The starting design is a 90-residue minibinder with no reliably predicted position on its target, the putative ribosomal N-acetyltransferase YdaF from Oceanospirillaceae. Every structure and binding verdict here comes from computation, not experiment.

The target sequence: MDNNFVTPYYAVSITTSPLRDDVMFRVMTEKVIELAADQEGFLYSEWSAEACSQLIFYWATLEQATAWMNHTMMIRTLSIGVQFWFDRYSVKLMEVQKEKVVVNGKSWQDNGRFPVIKTARGVLKLLDVSEAPLLKTYVNEQREHLVSWEPQRGEDYYSDETCRLRVKEMRRDFIEDKGCVLCLLNPEQDRMLAYSNYSQFVRGISQSCFLGYSLAEDLQGQGYMNECLEAGIHYLSKELNIDRIQACYMPRNDKSAAVLERLKFEKEGIAKHYLKINGQWEDHVLTALTLR

The starting binder: MKTRKELAEELRKELNEVVEKYNANEQAADRIYVFLDIFERLPGEEGDKLYEGIKNLLKNLKEYAEEGFAGSRFEVERDEDGNFSLRKVD

Structure prediction before any mutation:
């Protein structure tokens, strides 16, 4: 599940048994999945096949799910399938009211919603995959501005495909409770203004993470970075129960130092050869913000 | 040498003509359309067998229409050797 869908949404579940799984059955199932993906309101599908096959299609509205349940080509396909690949089938129309994701015994508390937070001058959110072009534009436009402060990047880092995959990974990491990337967008949500990455979530007795961030060059000195980070830190504290946020900066990066100082981060030390930035190993000042 | 997609399109055109010109049974034709979709993606020997099966189903559909059974109910059958045929059930 790599999409953010507001509940309730709807599912059509098709279960077949006993399954005579062969190459024709697999090809038939792939065609049905492709057909569903072309219908209005399709969200995603899930397929598992062992002694029986379960194929679930997810839809934005009840009307769209009902239309799929009654779709002529799906019905025809099931009619042929019951002659050759299974003895019986059932079709269930269901409502997804809540979703909880647990990874390695850790629980994700919310119902599968990704963060969207209104700020004074924008919207702070974890991007949808369809918004990957905003990330691409940001990393390309800010490339020269940020190269002295960030790890060295290959050319593929700036491509459409890599940016789309990064957004998918950000969404997966959030669901798996590994991190939370929050991007500040303008009010129209057609330009990315700032980037904040809360990573390396440690739970249990620590409840901590690391923070990295950047801001578009033309927006410096206007309080946008502070607006982004204040809203993000509040969200992490109140909704994600993070108690400690760690951030670092190169000693000569006076702008990052000032941002963290305004946010009340406290210096804790220096990490020698902490990161390789622009091809060179750099010391970093270690800071942390304690929230409880 | 024609691709499976090209062969499938030729068979779809033939099926469309049988349905329209001979007023063939639409429910039976719909089942053949499903097999055409499968054939497009089914490689090797299994695909070759399905192709021949589809041609036989088309032949059966046309013959039944010419015999005046367009309004009958039909089922697709598969024999022990894997061959497909169209059987009138009423």
């Amino acid at each position: 599940m790599d999409n953010n869908f507001v509940t309730p949404y709807y599912a059509v579940s098709i279960t077949t048994s006993p399954l005579r799984d062969d190459v024709m059955f697999r090809v038939m199932t792939e065609k049905v999945i492709e057909l569903a993906a072309d219908q209005e309101g399709f969200l995603y599908s899930e397929w598992s096949a062992e002694a029986c096959s379960q194929l679930i299609f997810y839809w934005a509205t009840l009307e769209q799910a009902t239309a799929w349940m009654n779709h002529t080509m799906m019905i025809r396909t099931l009619s042929i399938g019951v002659q050759f690949w299974f003895d019986r089938y059932s079709v269930k129309l269901m409502e997804v009211q809540k979703e909880k994701v647990v990874v390695n015994g850790k629980s994700w508390q919310d119902n599968g919603r990704f963060p969207v937070i209104k700020t004074a001058r924008g919207v702070l959110k974890l991007l949808d995959v369809s918004e990957a072009p905003l990330l691409k534009t940001y990393v390309n436009e800010q490339r020269e501005h940020l190269v002295s402060w960030e790890p060295q990047r290959g050319e593929d880092y700036y491509s459409d495909e890599t940016c789309r995959l990064r957004v998918k990974e950000m969404r997966r990491d959030f669901i798996e409770d590994k991190g939370c990337v929050l991007c500040l967008l303008n009010p129209e949500q057609d330009r990315m203004l700032a980037y904040s990455n809360y990573s390396q979530f440690v739970r249990g007795i620590s409840q901590s993470c690391f923070l990295g961030y950047s801001l578009a060059e033309d927006l410096q000195g206007q309080g946008y970075m502070n607006e982004c980070l204040e809203a993000g830190i509040h969200y992490l504290s109140k909704e994600l129960n993070i108690d400690r946020i760690q951030a670092c900066y190169m000693p000569r990066n006076d702008k990052s130092a000032a941002v963290l100082e305004r946010l009340k981060f406290e210096k804790e030390g220096i990490a020698k050869h902490y990161l390789k930035i622009n091809g060179q190993w750099e010391d970093h000042v270690l800071t942390a913000l304690t929230l409880r | 040498m024609k691709t499976r997609k090209e062969l499938a399109e030729e068979l779809r055109k033939e099926l469309n003509e049988v349905v329209e010109k001979y007023n063939a049974n639409e429910q039976a034709a719909d089942r053949i359309y499903v097999f055409l979709d499968i054939f497009e993606r089914l490689p090797g020997e299994e695909g070759d067998k399905l192709y021949e099966g589809i041609k036989n189903l088309l032949k059966n559909l046309k013959e039944y229409a010419e015999e005046g059974f367009a309004g009958s109910r039909f089922e697709v059958e598969r024999d022990e050797d894997g061959n497909f045929s169209l059987r009138k059930v009423d």

We begin with F35Y+D37E, in the binder's second helix, which scores below the start. The substitutions add a hydroxyl to a ring and lengthen an acid, but neither design settles on the target, so contacts cannot tell us why.

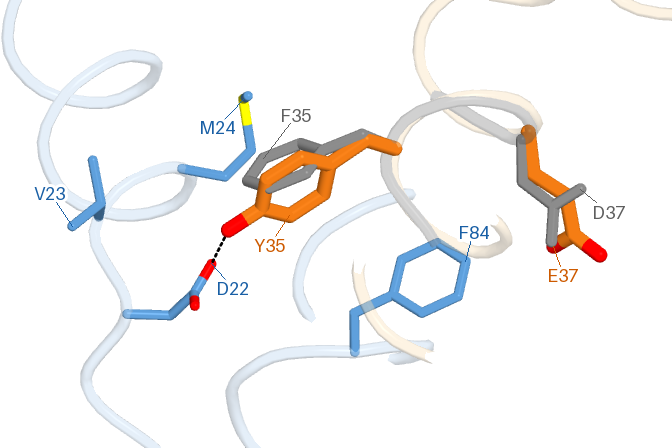
F35Y+D37E, with the old binder laid onto the new pose, old side chains in gray, new ones in orange, and target D22, V23, M24 and F84 in blue. The close-ups each come from a single predicted structure, whose polar contacts are dashed; the discussion ignores those that don't recur across predictions.

Each variant builds on the best design so far, the incumbent, which is still the start. V76S+R78K, in the first strand, ranks lower. Serine generally suits strands less than valine does, though the placement is too uncertain to explain the result.

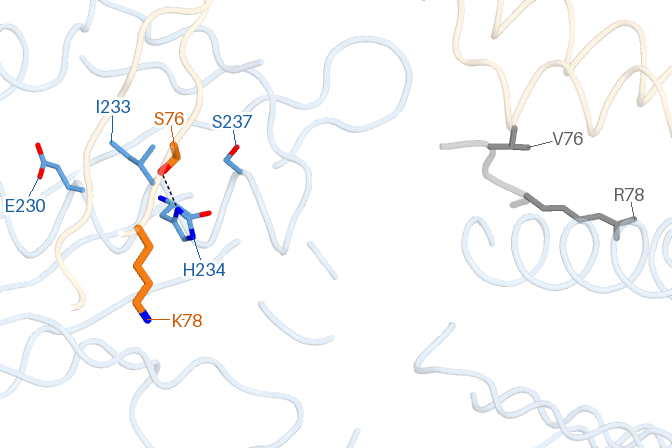
V76S+R78K, with the old binder laid onto the new pose, near target E230, I233, H234 and S237.

F35M is expected to reduce affinity. A flexible side chain replaces a rigid ring in the second helix, again with no dependable contacts to interpret.

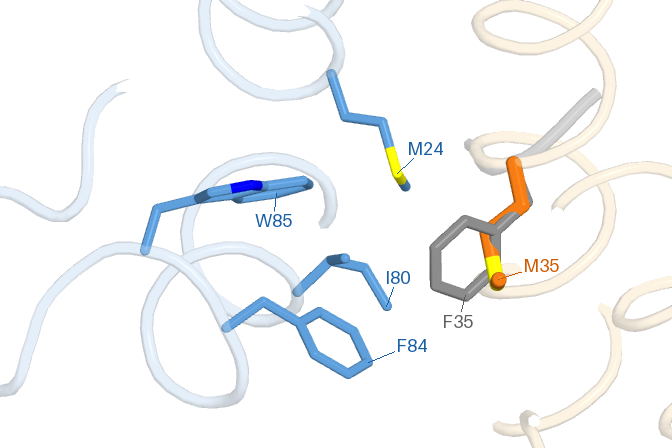
F35M beside target M24, I80, F84 and W85.

L42F+E46Q also scores below the start. It enlarges a loop residue and removes a charge from the third helix, and the binder's position stays unresolved.

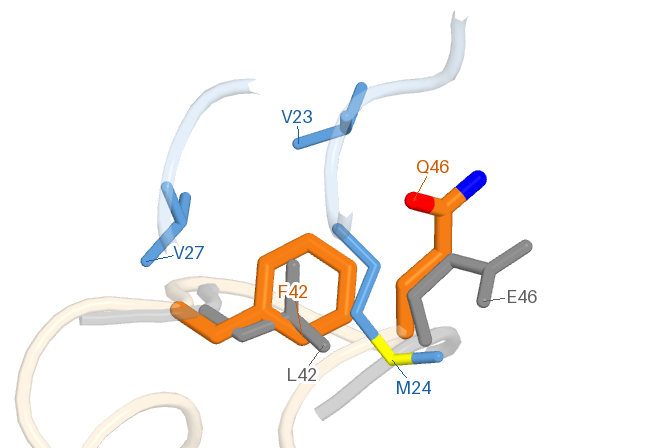
L42F+E46Q near target V23, M24 and V27.

With I38F, the design ranks lower. The ring may be too bulky for this spot on the second helix, but there is no trustworthy complex in which to check.

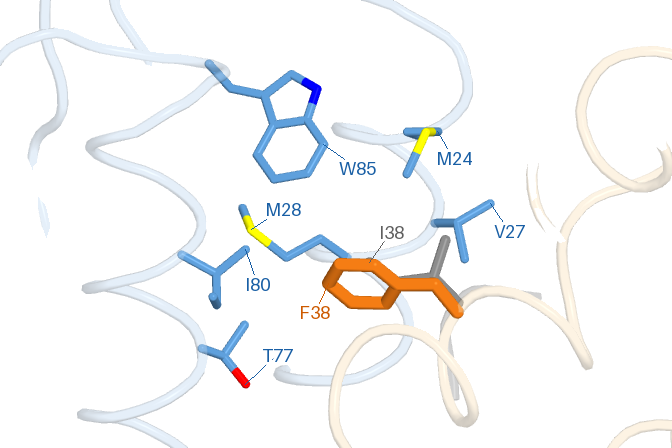
I38F among target M24, V27, M28, T77, I80 and W85.

R31Y+E75I is expected to enhance affinity and becomes the incumbent. The binder now has a defined seat on the target's helices. Its Y31, in the second helix, rests against target S79 and I80, while I75, in the first strand, grazes target Q83. Trading charges for more hydrophobic side chains plausibly helps this face bury itself, though we cannot credit either substitution alone.

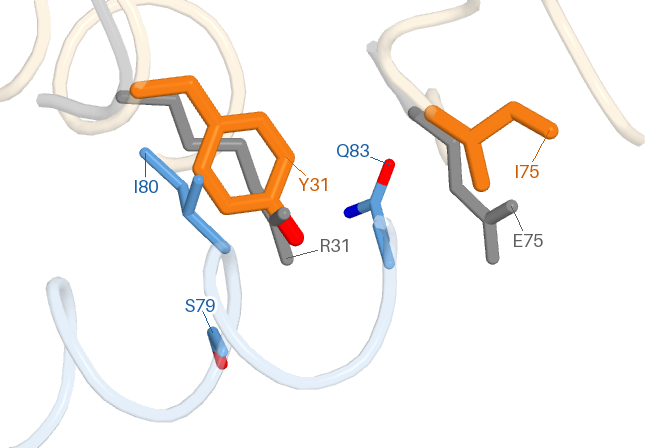
R31Y+E75I with target S79, I80 and Q83.

D37M scores far above the incumbent and is carried forward. The aspartate lay against target K31 without forming a salt bridge. Methionine keeps that contact and reaches target V32 and M73. Along the same helix, binder Y33 gains target R76, and binder V34 gains target M28 and T77, although binder R78 leaves target F84. Despite the nearby lysine, this site seems to prefer a long, nonpolar side chain that can reach the hydrophobic residues beyond it.

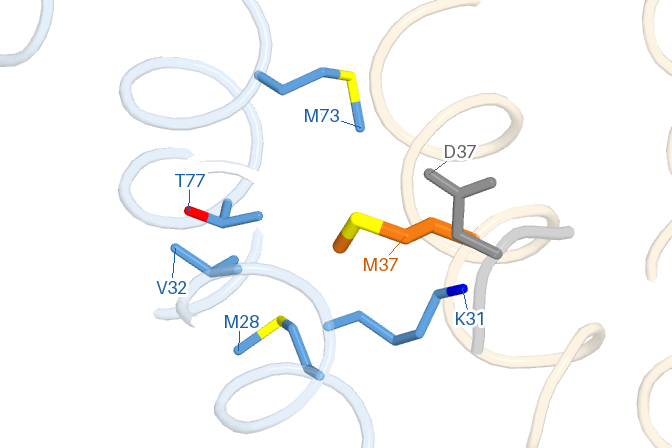
D37M among target M28, K31, V32, M73 and T77.

R41H+V76T ranks lower. Binder R41, in the second helix, lies against target V27 and K31 and forms salt bridges with E30 and E34. Histidine hydrogen-bonds to K31 and avoids the close like charge, but gives up V27 and the bridges, probably a poor trade. Binder T76 retains valine's contacts. Elsewhere, binder E40 loses its salt bridge to target K31, and binder F35 and M37 part from target F84 and V32, respectively.

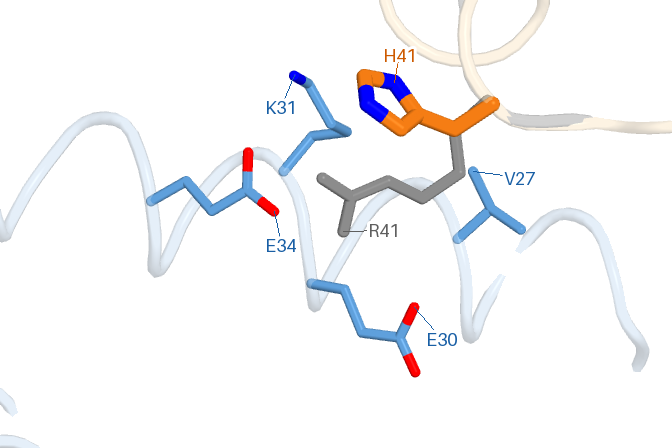
R41H beside target V27, E30, K31 and E34.

F35R+L50Q is expected to reduce affinity sharply. In the incumbent, binder F35 nestles among target M24, I80 and F84, and L50, from the third helix, also touches M24. With arginine and glutamine there, the binder can no longer be placed reliably. The likely cause is charged and polar groups facing a hydrophobic patch.

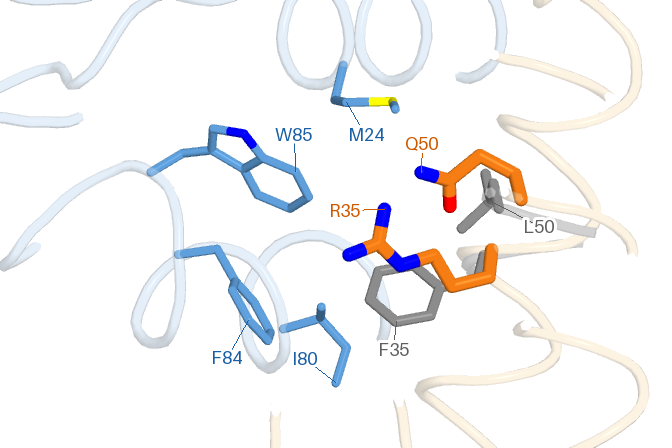
F35R+L50Q near target M24, I80, F84 and W85.

Y33F+E46K scores below the incumbent. Binder residue 33 leans on target R76 with or without its hydroxyl. Binder K46 sits against target V23, where glutamate only brushed V23 and M24. Binder F35 loses target I80, but these contacts do not clearly explain the drop.

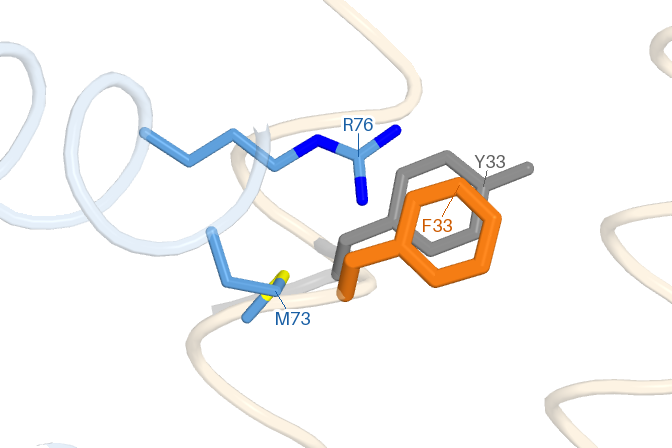
Y33F with target M73 and R76.

Y31H+V76I ranks higher and takes over as incumbent. Binder Y31 was touching target I80 and hydrogen-bonding to Q83; histidine does the same and adds packing and a hydrogen bond to S79. Binder I76, like valine, bonds through its backbone to target Q83 and presses on target F84. Binder F35 loses target I80 here too, so that loss need not be decisive. The smaller, polar ring may fit the site's polar edge better, though isoleucine could also contribute.

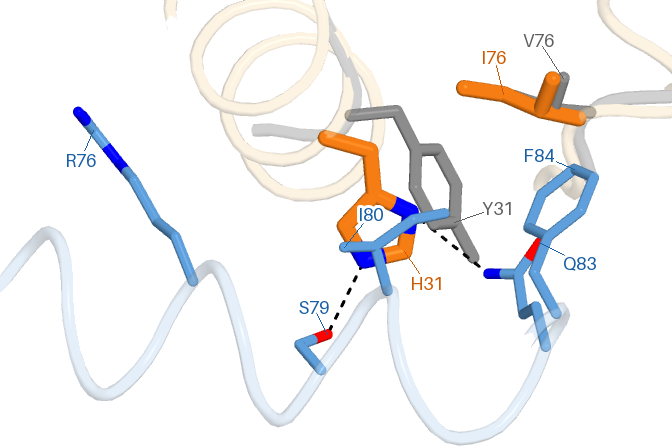
Y31H+V76I beside target R76, S79, I80, Q83 and F84.

For E26P+F84M, affinity is expected to fall. The binder's own F84, in its second strand, meets target M24 and target F84, whereas methionine finds no lasting partner. Binder H31 also loses its hydrogen bond to target Q83, and binder I75 its packing there. Binder position 26 makes no steady contact either way, but proline could alter the second helix, so the lost ring may be only part of the explanation.

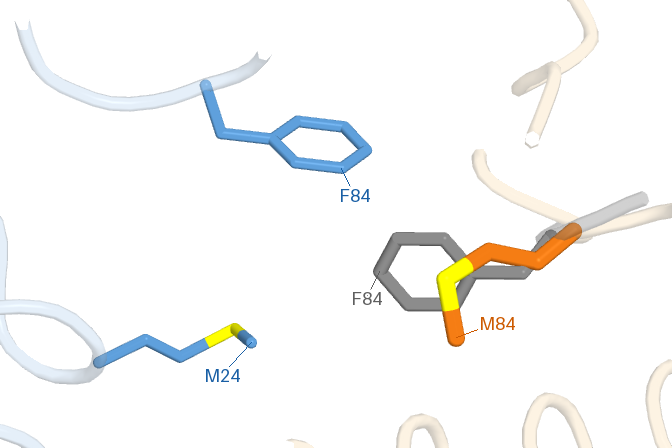
Binder F84M near target M24 and F84.

N23K+N60Q scores about level with the incumbent and is not kept. These binder positions, in a loop and the third helix, have no persistent target contact before or after, which probably explains the tie. The hydrogen bond from binder H31 to target Q83 disappears at no evident cost.

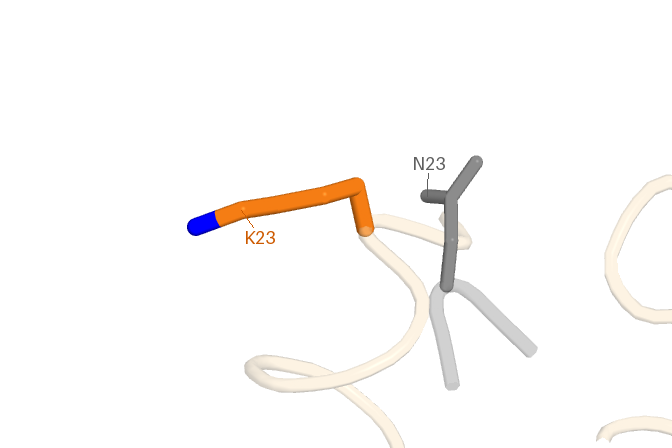
N23K, with no target residue close enough to draw.

M37E+I76V ranks far lower. Binder E37 still touches target K31 and gains a salt bridge to it, but lacks methionine's contact with M73. Binder V76 keeps target F84 while losing the backbone bond to Q83, and binder H31 and Y33 let go of target S79 and R76, respectively. Since valine served in earlier incumbents, the acid is the likelier cause: a salt bridge apparently cannot replace nonpolar packing here.

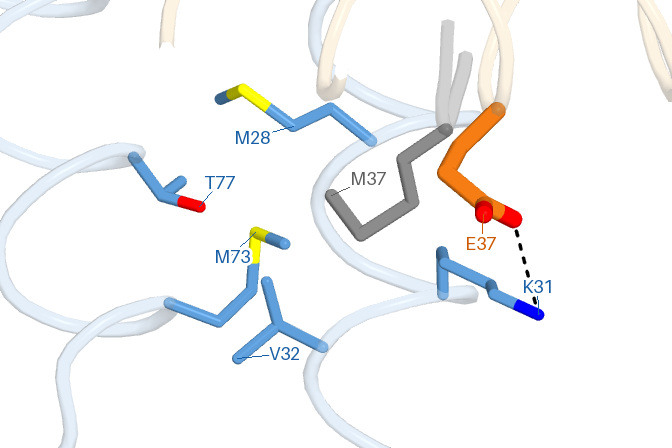
M37E among target M28, K31, V32, M73 and T77.

The best design overall carries R31H+D37M+E75I+V76I. It ranks far higher than the start, and its interface is confidently predicted.

Its sequence: MKTRKELAEELRKELNEVVEKYNANEQAADHIYVFLMIFERLPGEEGDKLYEGIKNLLKNLKEYAEEGFAGSRFIIERDEDGNFSLRKVD

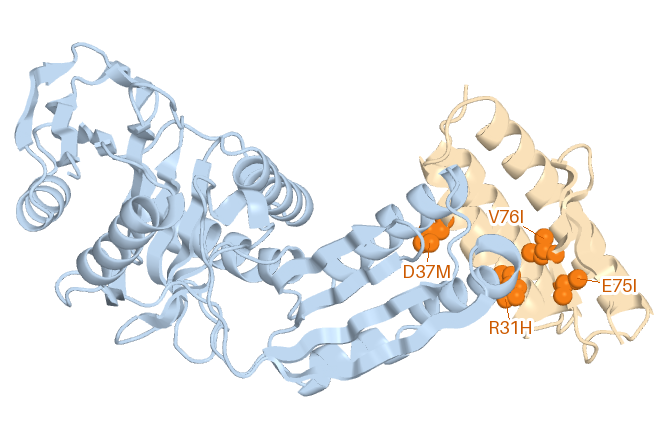
The whole final complex, with the target pale blue, the binder pale orange, and side chains that differ from the start as orange spheres.

So what does this target want? The predictions favor a binder helix with a hydrophobic center: V34, F35, M37 and I38, spread over target M24, V27, M28, M73, I80 and F84. The clearest evidence is for a long, nonpolar side chain at binder position 37. Binder L42, L50 and the aromatic F84 add cover around target M24.

At the edges, they favor matched polar partners: binder H31 hydrogen-bonding to target S79 and Q83, binder R41 pairing with target E30 and E34, and binder D30 and E40 pairing with target R76 and K31, respectively. Binder Y33 also rests on R76. In the first strand, the favored design has isoleucines at 75 and 76, lying along target Q83 and F84.

The predictions argue against an acid at binder position 37, charged or polar side chains at 35 and 50, and giving up R41 or the ring at 84, although each of those warnings comes from paired substitutions.